# Mutating a nanobody against the ParE protein of Balneolaceae

The target, plasmid stabilization system protein ParE: MSNLAFELDDAAEAEFYDIIEYYKQFDKELSLDFVKEFDDAVQRLMKFPKAGHPYLHQTQRIFLNRFPYAIVYKLYRDELIVVFAIMHMRRKPDYWEKRLNP

The starting nanobody (VHH): QVQLQESGGGLVQAGGSLRLSCAASGNTSSIKARGWYRQAPGKEREFVAGIISIGIANYADSVKGRFTISRDNAKNTVYLQMNSLKPEDTAVYYCAVRVGGSHLLAEDIDYWGQGTQVTVSS

In silico complex, binder last:
């Protein structure tokens, strides 16, 4: 039960960089704060992968504190977490659905 | 194609420190994840630490708090800082690189280094 692997979907990675660029336009330190909070959230997710809230299409999600985003993920075989979206709370709930079956 | 060159292994007393390096060359822009595995005599190769392109790192439970993975993108090099070394850390350490995705499950690793020996004496 030692090693939980982590995968970031290519589309979620693109969202990460888009969010960073969005906040950097206003304040570089705000973008750094986002990076830190996102990393902290992923570390908590890796430690407690089953604690996220059930969400659409058999995924789970956890919320960031200071930023209006949720991490949408799925745990496979208790060995792999895949993050499918870094979802802004105002987006259509299942806009990322196609990422489950590329 | 990606080529990997590890360095930094050696003999050290328990409680000491070592820093491993893995320099990548070739088609390095395609790399999504980098990490370290280790293999002690008579045991299966086991995950130690990994870091993905956006900078998120993860660690095996046995090394958390003692080992730190980091990277220098300009040099295409990933590092493993190993502190508070114990005899059970003795192993050949392998650099691992993945281009097909960001997880580092052993069966999906695309490129392995040749390995560098770390020996921790009591």
């Amino acid at each position: 039960m030692s090693n939980l692997a982590f995968e970031l979907d290519d589309a979620a990675e693109a969202e990460f960089y888009d969010i960073i660029e969005y906040y950097k336009q206003f304040d570089k330190e705000l973008s750094l704060d986002f990076v830190k909070e996102f990393d902290d959230a992923v570390q908590r997710l890796m430690k407690f992968p089953k604690a996220g809230h059930p969400y659409l299409h058999q995924t789970q999600r956890i919320f960031l504190n200071r930023f209006p985003y949720a991490i949408v993920y799925k745990l496979y075989r208790d060995e792999l977490i895949v993050v499918f979206a870094i979802m802004h709370m105002r987006r259509k709930p299942d806009y990322w659905e196609k990422r489950l079956n590329p | 194609q990606v080529q990997l060159q590890e360095s930094g292994g050696g003999l050290v007393q328990a409680g000491g420190s070592l820093r491993l390096s893995c320099a990548a060359s070739g088609n390095t822009s395609s790399i999504k994840a980098r990490g370290w595995y280790r293999q002690a005599p008579g045991k299966e190769r086991e995950f130690v630490a990994g870091i993905i392109s956006i900078g998120i790192a993860n660690y095996a439970d046995s090394v958390k708090g003692r080992f730190t993975i980091s990277r220098d993108n300009a040099k295409n090099t990933v590092y493993l800082q190993m502190n508070s070394l114990k005899p059970e850390d003795t192993a050949v350490y392998y650099c691992a690189v993945r281009v097909g995705g960001s997880h580092l499950l052993a069966e999906d690793i695309d490129y392995w280094g040749q390995g560098t020996q770390v020996t921790v004496s009591s």

The site combined a ParE strand (Ala5 to Leu8) and the loop before it, helical faces bearing Asp10, Glu13, Phe16, Tyr17, Phe38, Val42, Gln43 and Met46, and nearby Glu79 and Leu80. Numbering is sequential along each chain, not an antibody scheme. Every structure and outcome here was computed, and nothing was measured. Each step mutated the incumbent, the best nanobody so far, and was compared with it.

## Step 1: Ile52Val + Arg98Leu

Ile52 in CDR2 lay against target Phe6 and Leu8, and Arg98 in CDR3 formed a salt bridge with target Glu7. The variant was predicted to bind much worse and was dropped. It could not be placed reliably, so lost packing and lost charge both remained suspects.

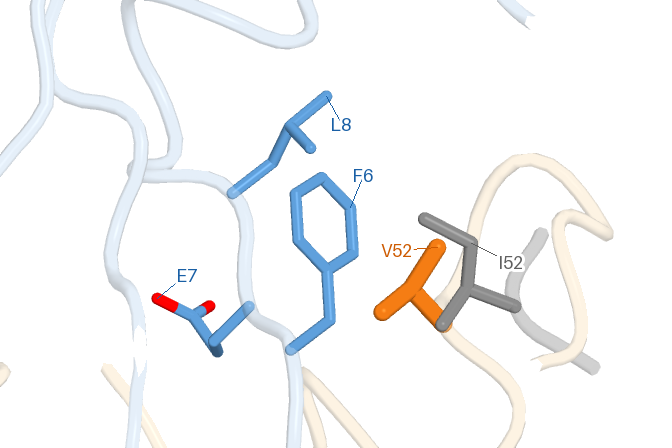
Ile52Val near target Phe6, Glu7 and Leu8, with the old side chain gray, the new one orange and target residues blue. Here and below, any dashes link polar atoms that lie close in one sampled model; a bond that most other predictions lack is treated as absent in the text.

## Step 2: Ser30Asn + Ala57Thr

Ser30 in CDR1 had no lasting contact, while the backbone of Ala57 in CDR2 hydrogen-bonded to target Gln43. The modelled interface improved, making this the incumbent. Thr57 kept that bond and Asn30 stayed clear of ParE, so the contacts did not explain the gain.

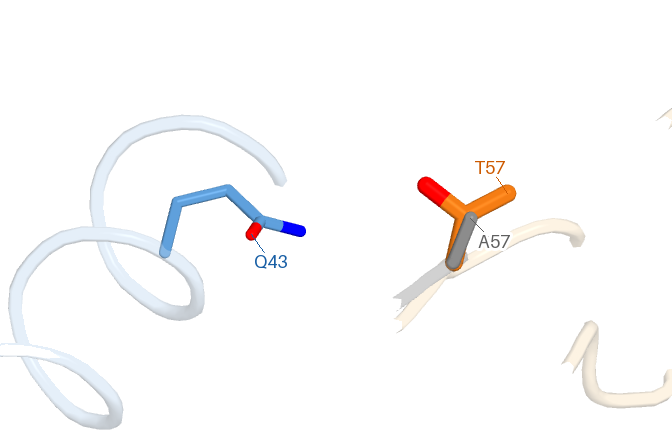
Ala57Thr with target Gln43.

## Step 3: Leu104Phe

Leu104 in CDR3 had no persistent partner on ParE. Its replacement was predicted to be severely damaging and was discarded. Phe104 found no partner either, but binder Ser102 lost its backbone bond to target Glu7, suggesting that the ring disturbed the loop.

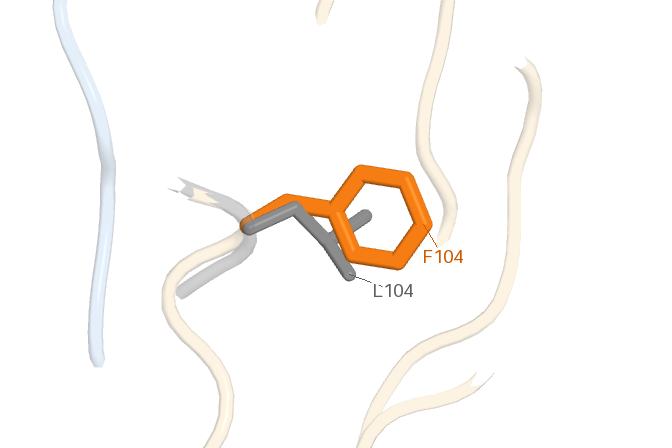
Leu104Phe, with no target residue close enough to draw.

## Step 4: Ser53Asp + Ser102Ala + His103Gly

Ser53 in CDR2 hydrogen-bonded to target Glu13. In CDR3, Ser102 bonded to target Glu7 and the Leu8 backbone, and His103 bonded to Glu7 and rested on it and Leu80. The result, a far poorer predicted binder, was rejected. No dependable pose emerged; an acid facing Glu13 and the stripped CDR3 side chains could each have contributed.

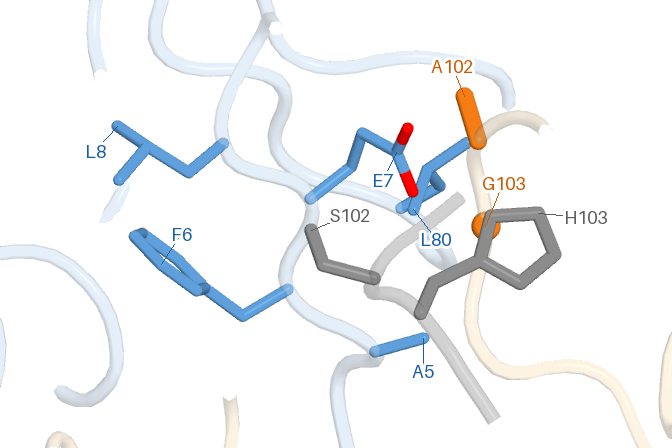
His103Gly and Ser102Ala laid onto the earlier pose, with target Ala5 to Leu8 and Leu80.

## Step 5: Ser53Arg

Ser53 still offered its hydroxyl to target Glu13. With arginine there, the nanobody was predicted to bind better and became the incumbent. Arg53 took over the Glu13 salt bridge from binder Lys32 in CDR1, which kept target Asp10. Giving each acid its own positive partner probably suited this patch.

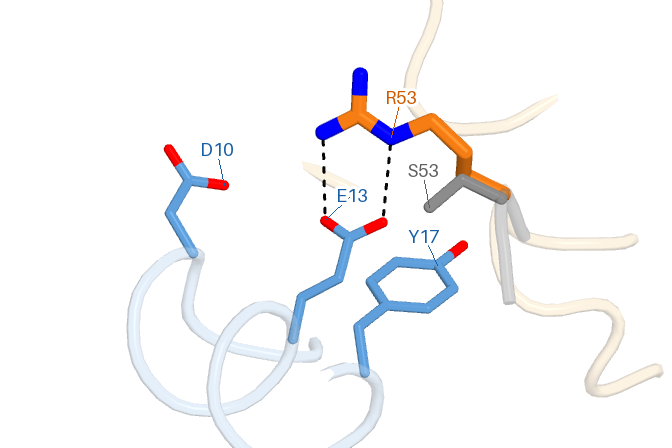
Ser53Arg with target Asp10, Glu13 and Tyr17.

## Step 6: Ile54Asn

Ile54 in CDR2 nestled among target Leu8, Glu13, Phe16 and Tyr17. The modelled interface deteriorated sharply, and isoleucine stayed. Asn54 still reached all but Glu13, so the likely cost was placing a polar amide in a largely hydrophobic pocket.

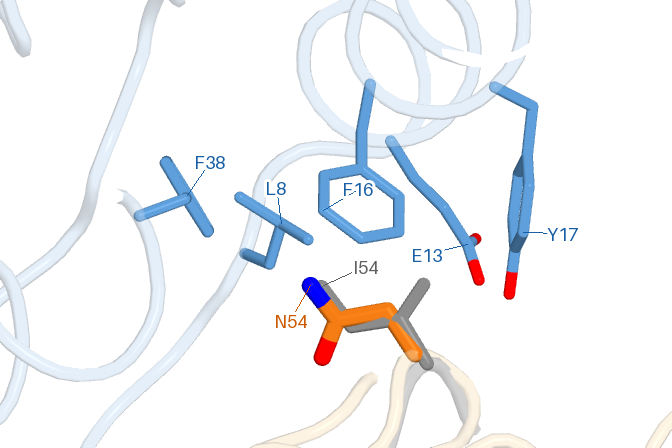
Ile54Asn with target Leu8, Glu13, Phe16, Tyr17 and Phe38.

## Step 7: Asn58Met + Arg98Lys + Ser102Met

Asn58 in CDR2 bonded to the target's Leu4 backbone and touched Met46, while Arg98 paired with target Glu7 and Ser102 held the strand. This set was predicted to bind much worse and was not kept. The pose moved: Met58 met target Phe6 and Met46, but Lys98 and Met102 only grazed Glu7. Binder Ile52 also left target Leu8, and Ile56 left Phe6. Losing the polar hold on the strand may have let the nanobody slide.

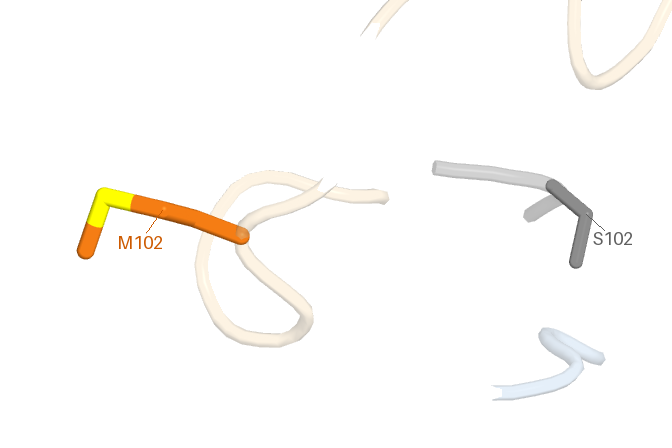
Ser102Met, with the old binder laid onto the new pose and no target residue close enough to draw.

## Step 8: Arg98Asn

Arg98 was salt-bridged to target Glu7. The mutant was a poorer predicted binder, so arginine remained. Asn98 lost touch with ParE, and binder His103 lost a main-chain bond to target Phe6, hinting that arginine also supported the loop.

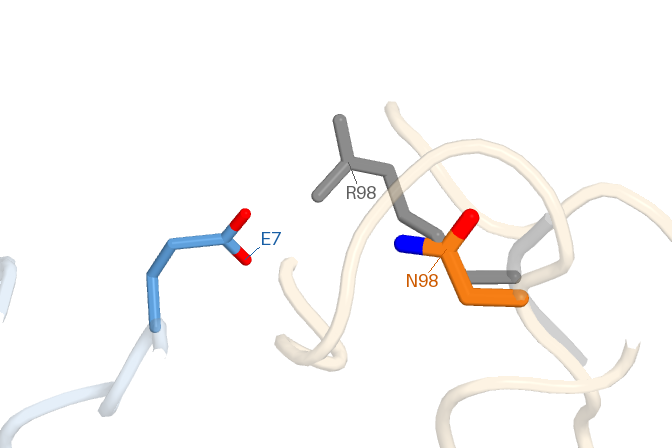
Arg98Asn with target Glu7.

## Step 9: Tyr59Asp

Tyr59 in CDR2 only brushed target Asn3. Aspartate was predicted to be tolerated, without an advantage, and the incumbent stood. Asp59 made no lasting contact, as might be expected at the rim.

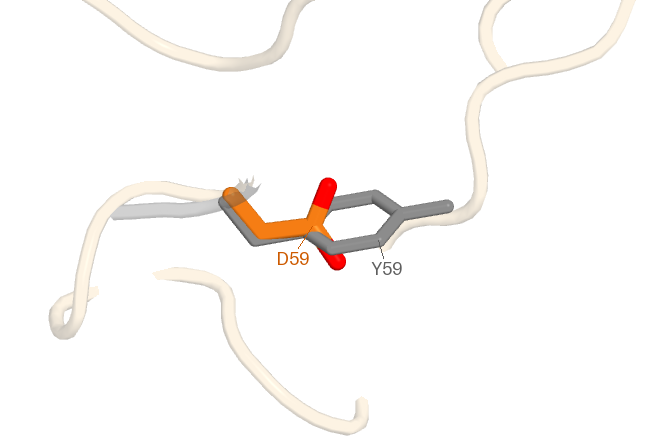
Tyr59Asp, with no target residue near enough to show.

## Step 10: Asn58Tyr + Gly100Asn + His103Asn

Asn58 engaged target Leu4 and Met46, and Gly100 in CDR3 had no regular partner. His103 bonded to target Phe6 and Glu7 and leaned on Leu80. The combination was predicted to be advantageous and became the incumbent.

Tyr58 traded the Leu4 bond for packing on target Phe6 and Met46. Asn103 kept the Glu7 bonds and Leu80 contact, though not the Phe6 bond, and Asn100 stayed free. Binder Leu105 gained Leu80, while Ile56 left Phe6 and Arg98 lost its salt bridge. Added hydrophobic packing plausibly outweighed the losses, but no single mutation could be credited.

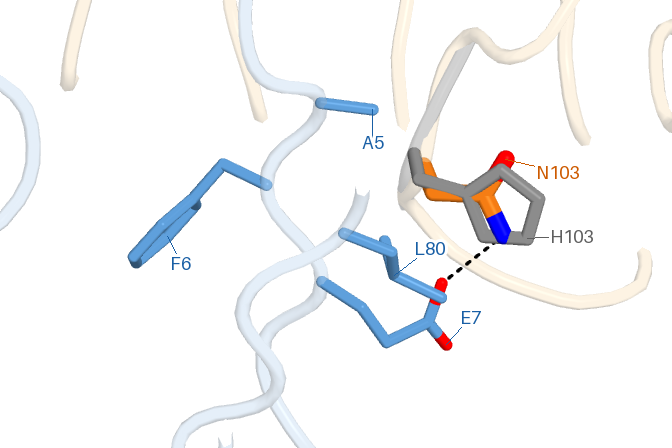
His103Asn with target Ala5, Phe6, Glu7 and Leu80.

## Step 11: Thr57Val + Arg98Lys + Ser102Thr

Thr57 bonded to target Gln43, Arg98 now just skimmed Glu7, and Ser102 bonded to Glu7 and Leu8. Predicted binding fell steeply, and the variant was set aside. Val57 and Thr102 preserved their bonds, Thr102 adding one to the target's Phe6 backbone. However, Lys98 lost contact, Asn103 lost its side-chain bond to Glu7, and Leu105 came off Leu80. A branched residue may have crowded the loop, though that was not isolated.

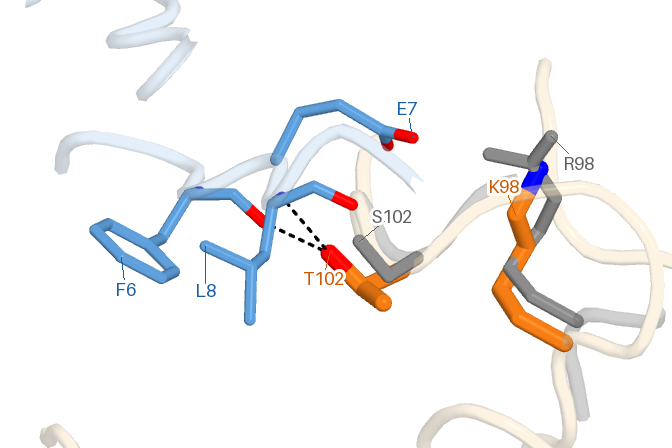
Ser102Thr and Arg98Lys with target Phe6, Glu7 and Leu8.

## Step 12: Leu105Met

Leu105 in CDR3 covered target Ala5 and Leu80. Predicted binding was essentially unchanged, and leucine was retained. Met105 kept both contacts and reached target Glu79, which binder Glu107 no longer approached. Either flexible hydrophobe seemed to serve.

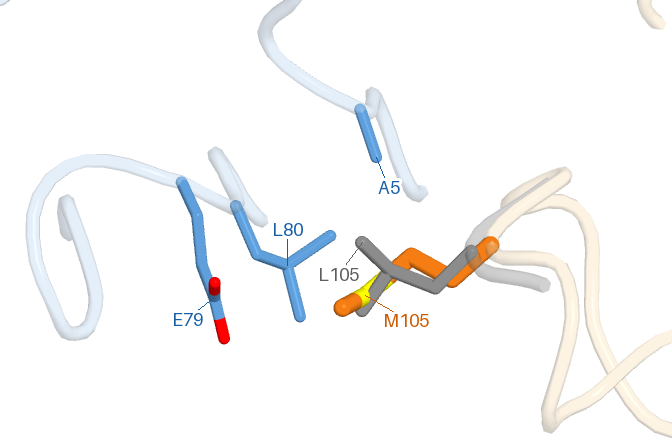
Leu105Met with target Ala5, Glu79 and Leu80.

## Step 13: Ile54Ser + Ser102Lys + Asn103Glu

Ile54 filled the pocket by target Phe16, and Ser102 and Asn103 bonded to the strand around target Glu7. The variant was predicted to bind far worse and went no further. Its placement was uncertain, but serine would presumably underfill the pocket, lysine crowd the strand and glutamate repel Glu7.

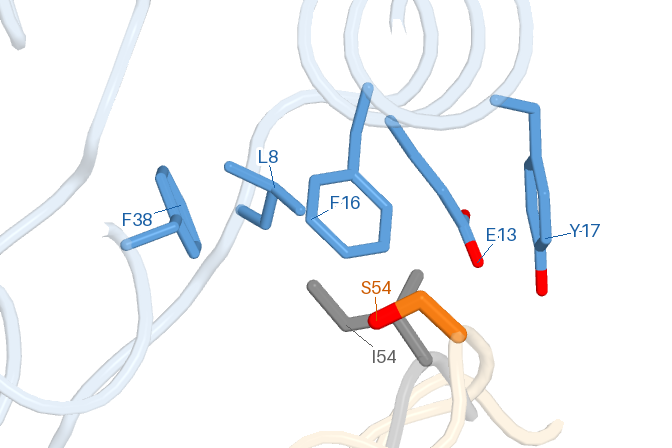
Ile54Ser with target Leu8, Glu13, Phe16, Tyr17 and Phe38.

## Step 14: Leu104Phe

In this incumbent, Leu104 lightly touched target Ala5. The mutation was predicted to be damaging, less heavily than before, and was again discarded. Phe104 made the same glancing contact, leaving the penalty unexplained.

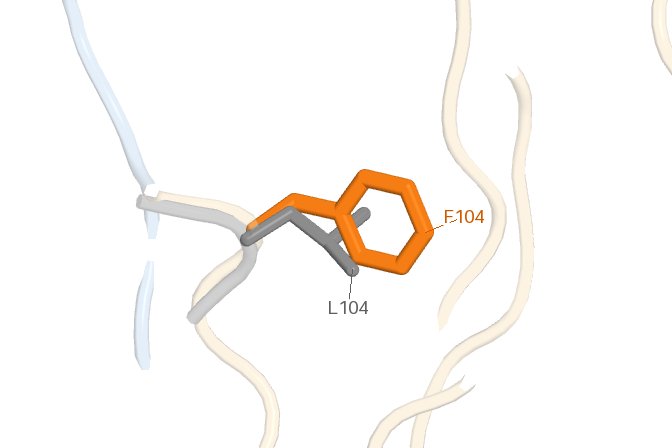
Leu104Phe, with no target residue within drawing range.

## Step 15: Arg53Pro + Tyr58Phe + Asn103Gln

Arg53 paired with target Glu13, Tyr58 lay on Phe6 and Met46, and Asn103 held Glu7 and Leu80. The modelled interface deteriorated greatly, leaving the incumbent in place. In a shifted pose, Phe58 added target Val42, but Pro53 merely grazed Glu13 and Tyr17, and Gln103 disengaged. Binder Ser102 lost Leu8 and Leu105 lost Ala5. New packing, of Lys32 and Arg98 on target Glu7 and Ile56 on Asp39, apparently could not replace the polar anchors.

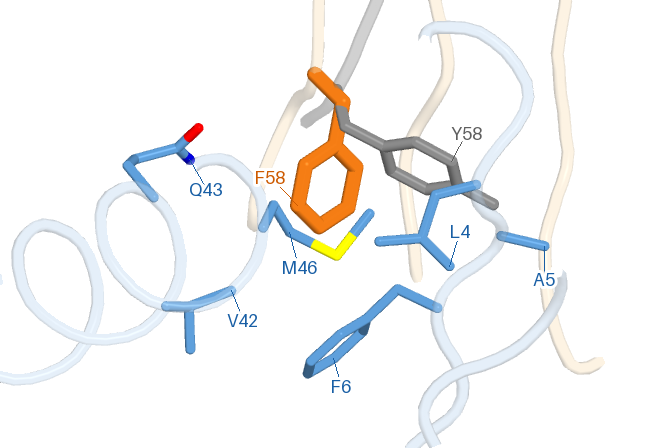
Tyr58Phe with target Leu4, Ala5, Phe6, Val42, Gln43 and Met46.

## Step 16: Arg53Asn + Tyr58Gln + Asn103Ser

The same binder positions held target Glu13, the Phe6 and Met46 patch, and Glu7 with Leu80, respectively. This was a much poorer predicted binder and was rejected. Asn53 hardly reached Glu13 or Tyr17, and Gln58 exchanged Phe6 for a bond to the Leu4 backbone. Ser103 lost the side-chain bond to Glu7, and both it and Leu105 left Leu80. Binder Lys32 regained Glu13 and Ile56 regained Phe6, but the combined losses probably dominated.

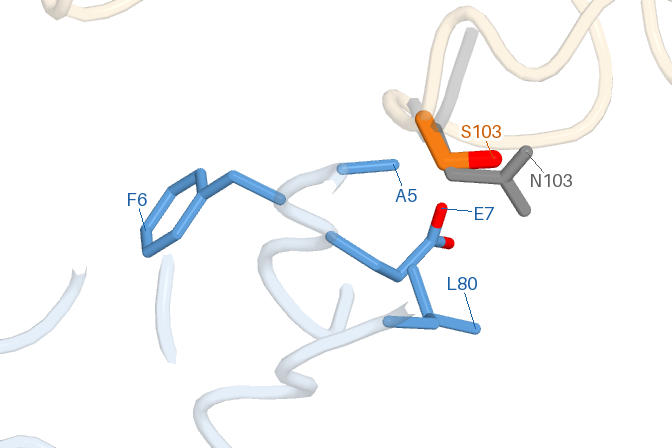
Asn103Ser with target Ala5, Phe6, Glu7 and Leu80.

## Step 17: Tyr58Gln + Asn103Ser + Asp108Ser

Tyr58 rested on target Phe6 and Met46, Asn103 engaged Glu7 and Leu80, and Asp108 in CDR3 had no stable contact. The variant was predicted to bind worse and was dropped. Gln58 again swapped Phe6 for Leu4, and Ser108 stayed free. Ser103 bonded to both Phe6 and Glu7, yet it and Leu105 lost Leu80, suggesting that hydrogen bonds did not make up for packing.

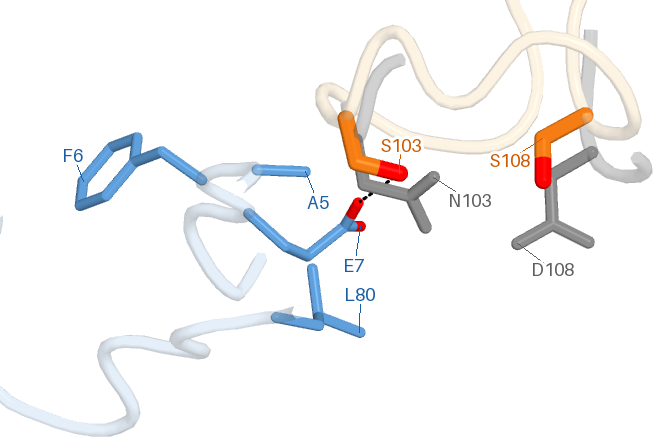
Asn103Ser and Asp108Ser with target Ala5, Phe6, Glu7 and Leu80.

## Step 18: Arg53Asn + Asn103Ser

Arg53 was salt-bridged to target Glu13, and Asn103 bonded to Glu7 while touching Leu80. The pair was predicted to be damaging and was not adopted. Asn53 hydrogen-bonded to Glu13, which Lys32 also rejoined, and Tyr58 gained target Ala5. Ser103 lost Leu80 and the side-chain bond to Glu7. Its short reach or the missing arginine could account for the decline.

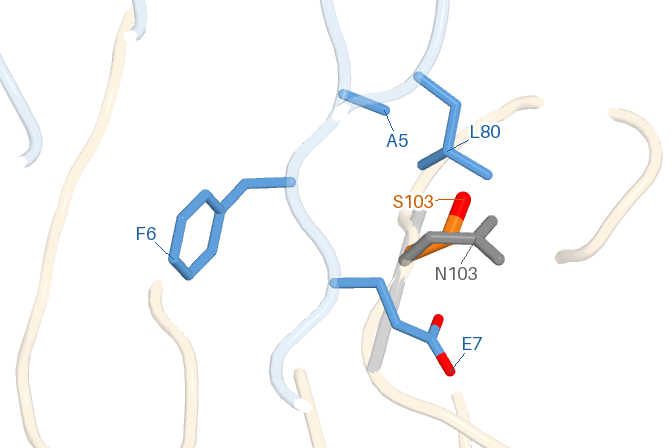
Asn103Ser beside target Ala5, Phe6, Glu7 and Leu80.

## The resulting nanobody

The best design came from step 10 and carried Ser30Asn + Ser53Arg + Ala57Thr + Asn58Tyr + Gly100Asn + His103Asn. It was predicted to bind far better than the starting nanobody, with a confidently modelled interface.

Its sequence: QVQLQESGGGLVQAGGSLRLSCAASGNTSNIKARGWYRQAPGKEREFVAGIIRIGITYYADSVKGRFTISRDNAKNTVYLQMNSLKPEDTAVYYCAVRVNGSNLLAEDIDYWGQGTQVTVSS

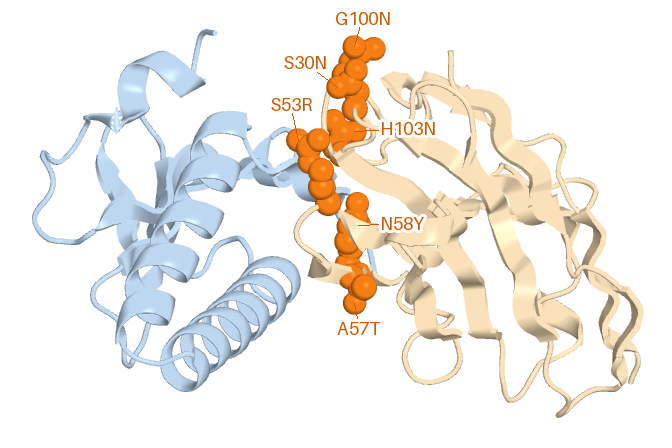
The final complex, with the target pale blue, the binder pale orange and side chains that differ from the start as orange spheres.

## What ParE wants from a binder

The predictions favored a hydrophobic CDR2 flanked by positive charge. Ile54 suited the pocket of target Leu8, Phe16 and Tyr17, while Ile52 covered Phe6 and Leu8, and Ile56 covered Phe38 and Val42. Arg53 matched target Glu13, and Lys32 matched Asp10. Position 57 bonded to Gln43 through its backbone. Tyrosine at 58 fitted over Phe6 and Met46, although it was never tested alone.

In CDR3, the models favored compact hydrogen-bonding residues along the target strand: serine at 102, and asparagine or histidine at 103, able to reach both Glu7 and Leu80. Leucine or methionine at 105 covered Ala5 and Leu80. Arg98 was best retained, even though its salt bridge did not persist.

The clearest things to avoid, by prediction, were a polar residue at 54, phenylalanine at 104 and asparagine at 98. Replacing Ser102, shortening 103 or placing acids opposite target Glu7 and Glu13 also fared poorly, though only in combination with other mutations.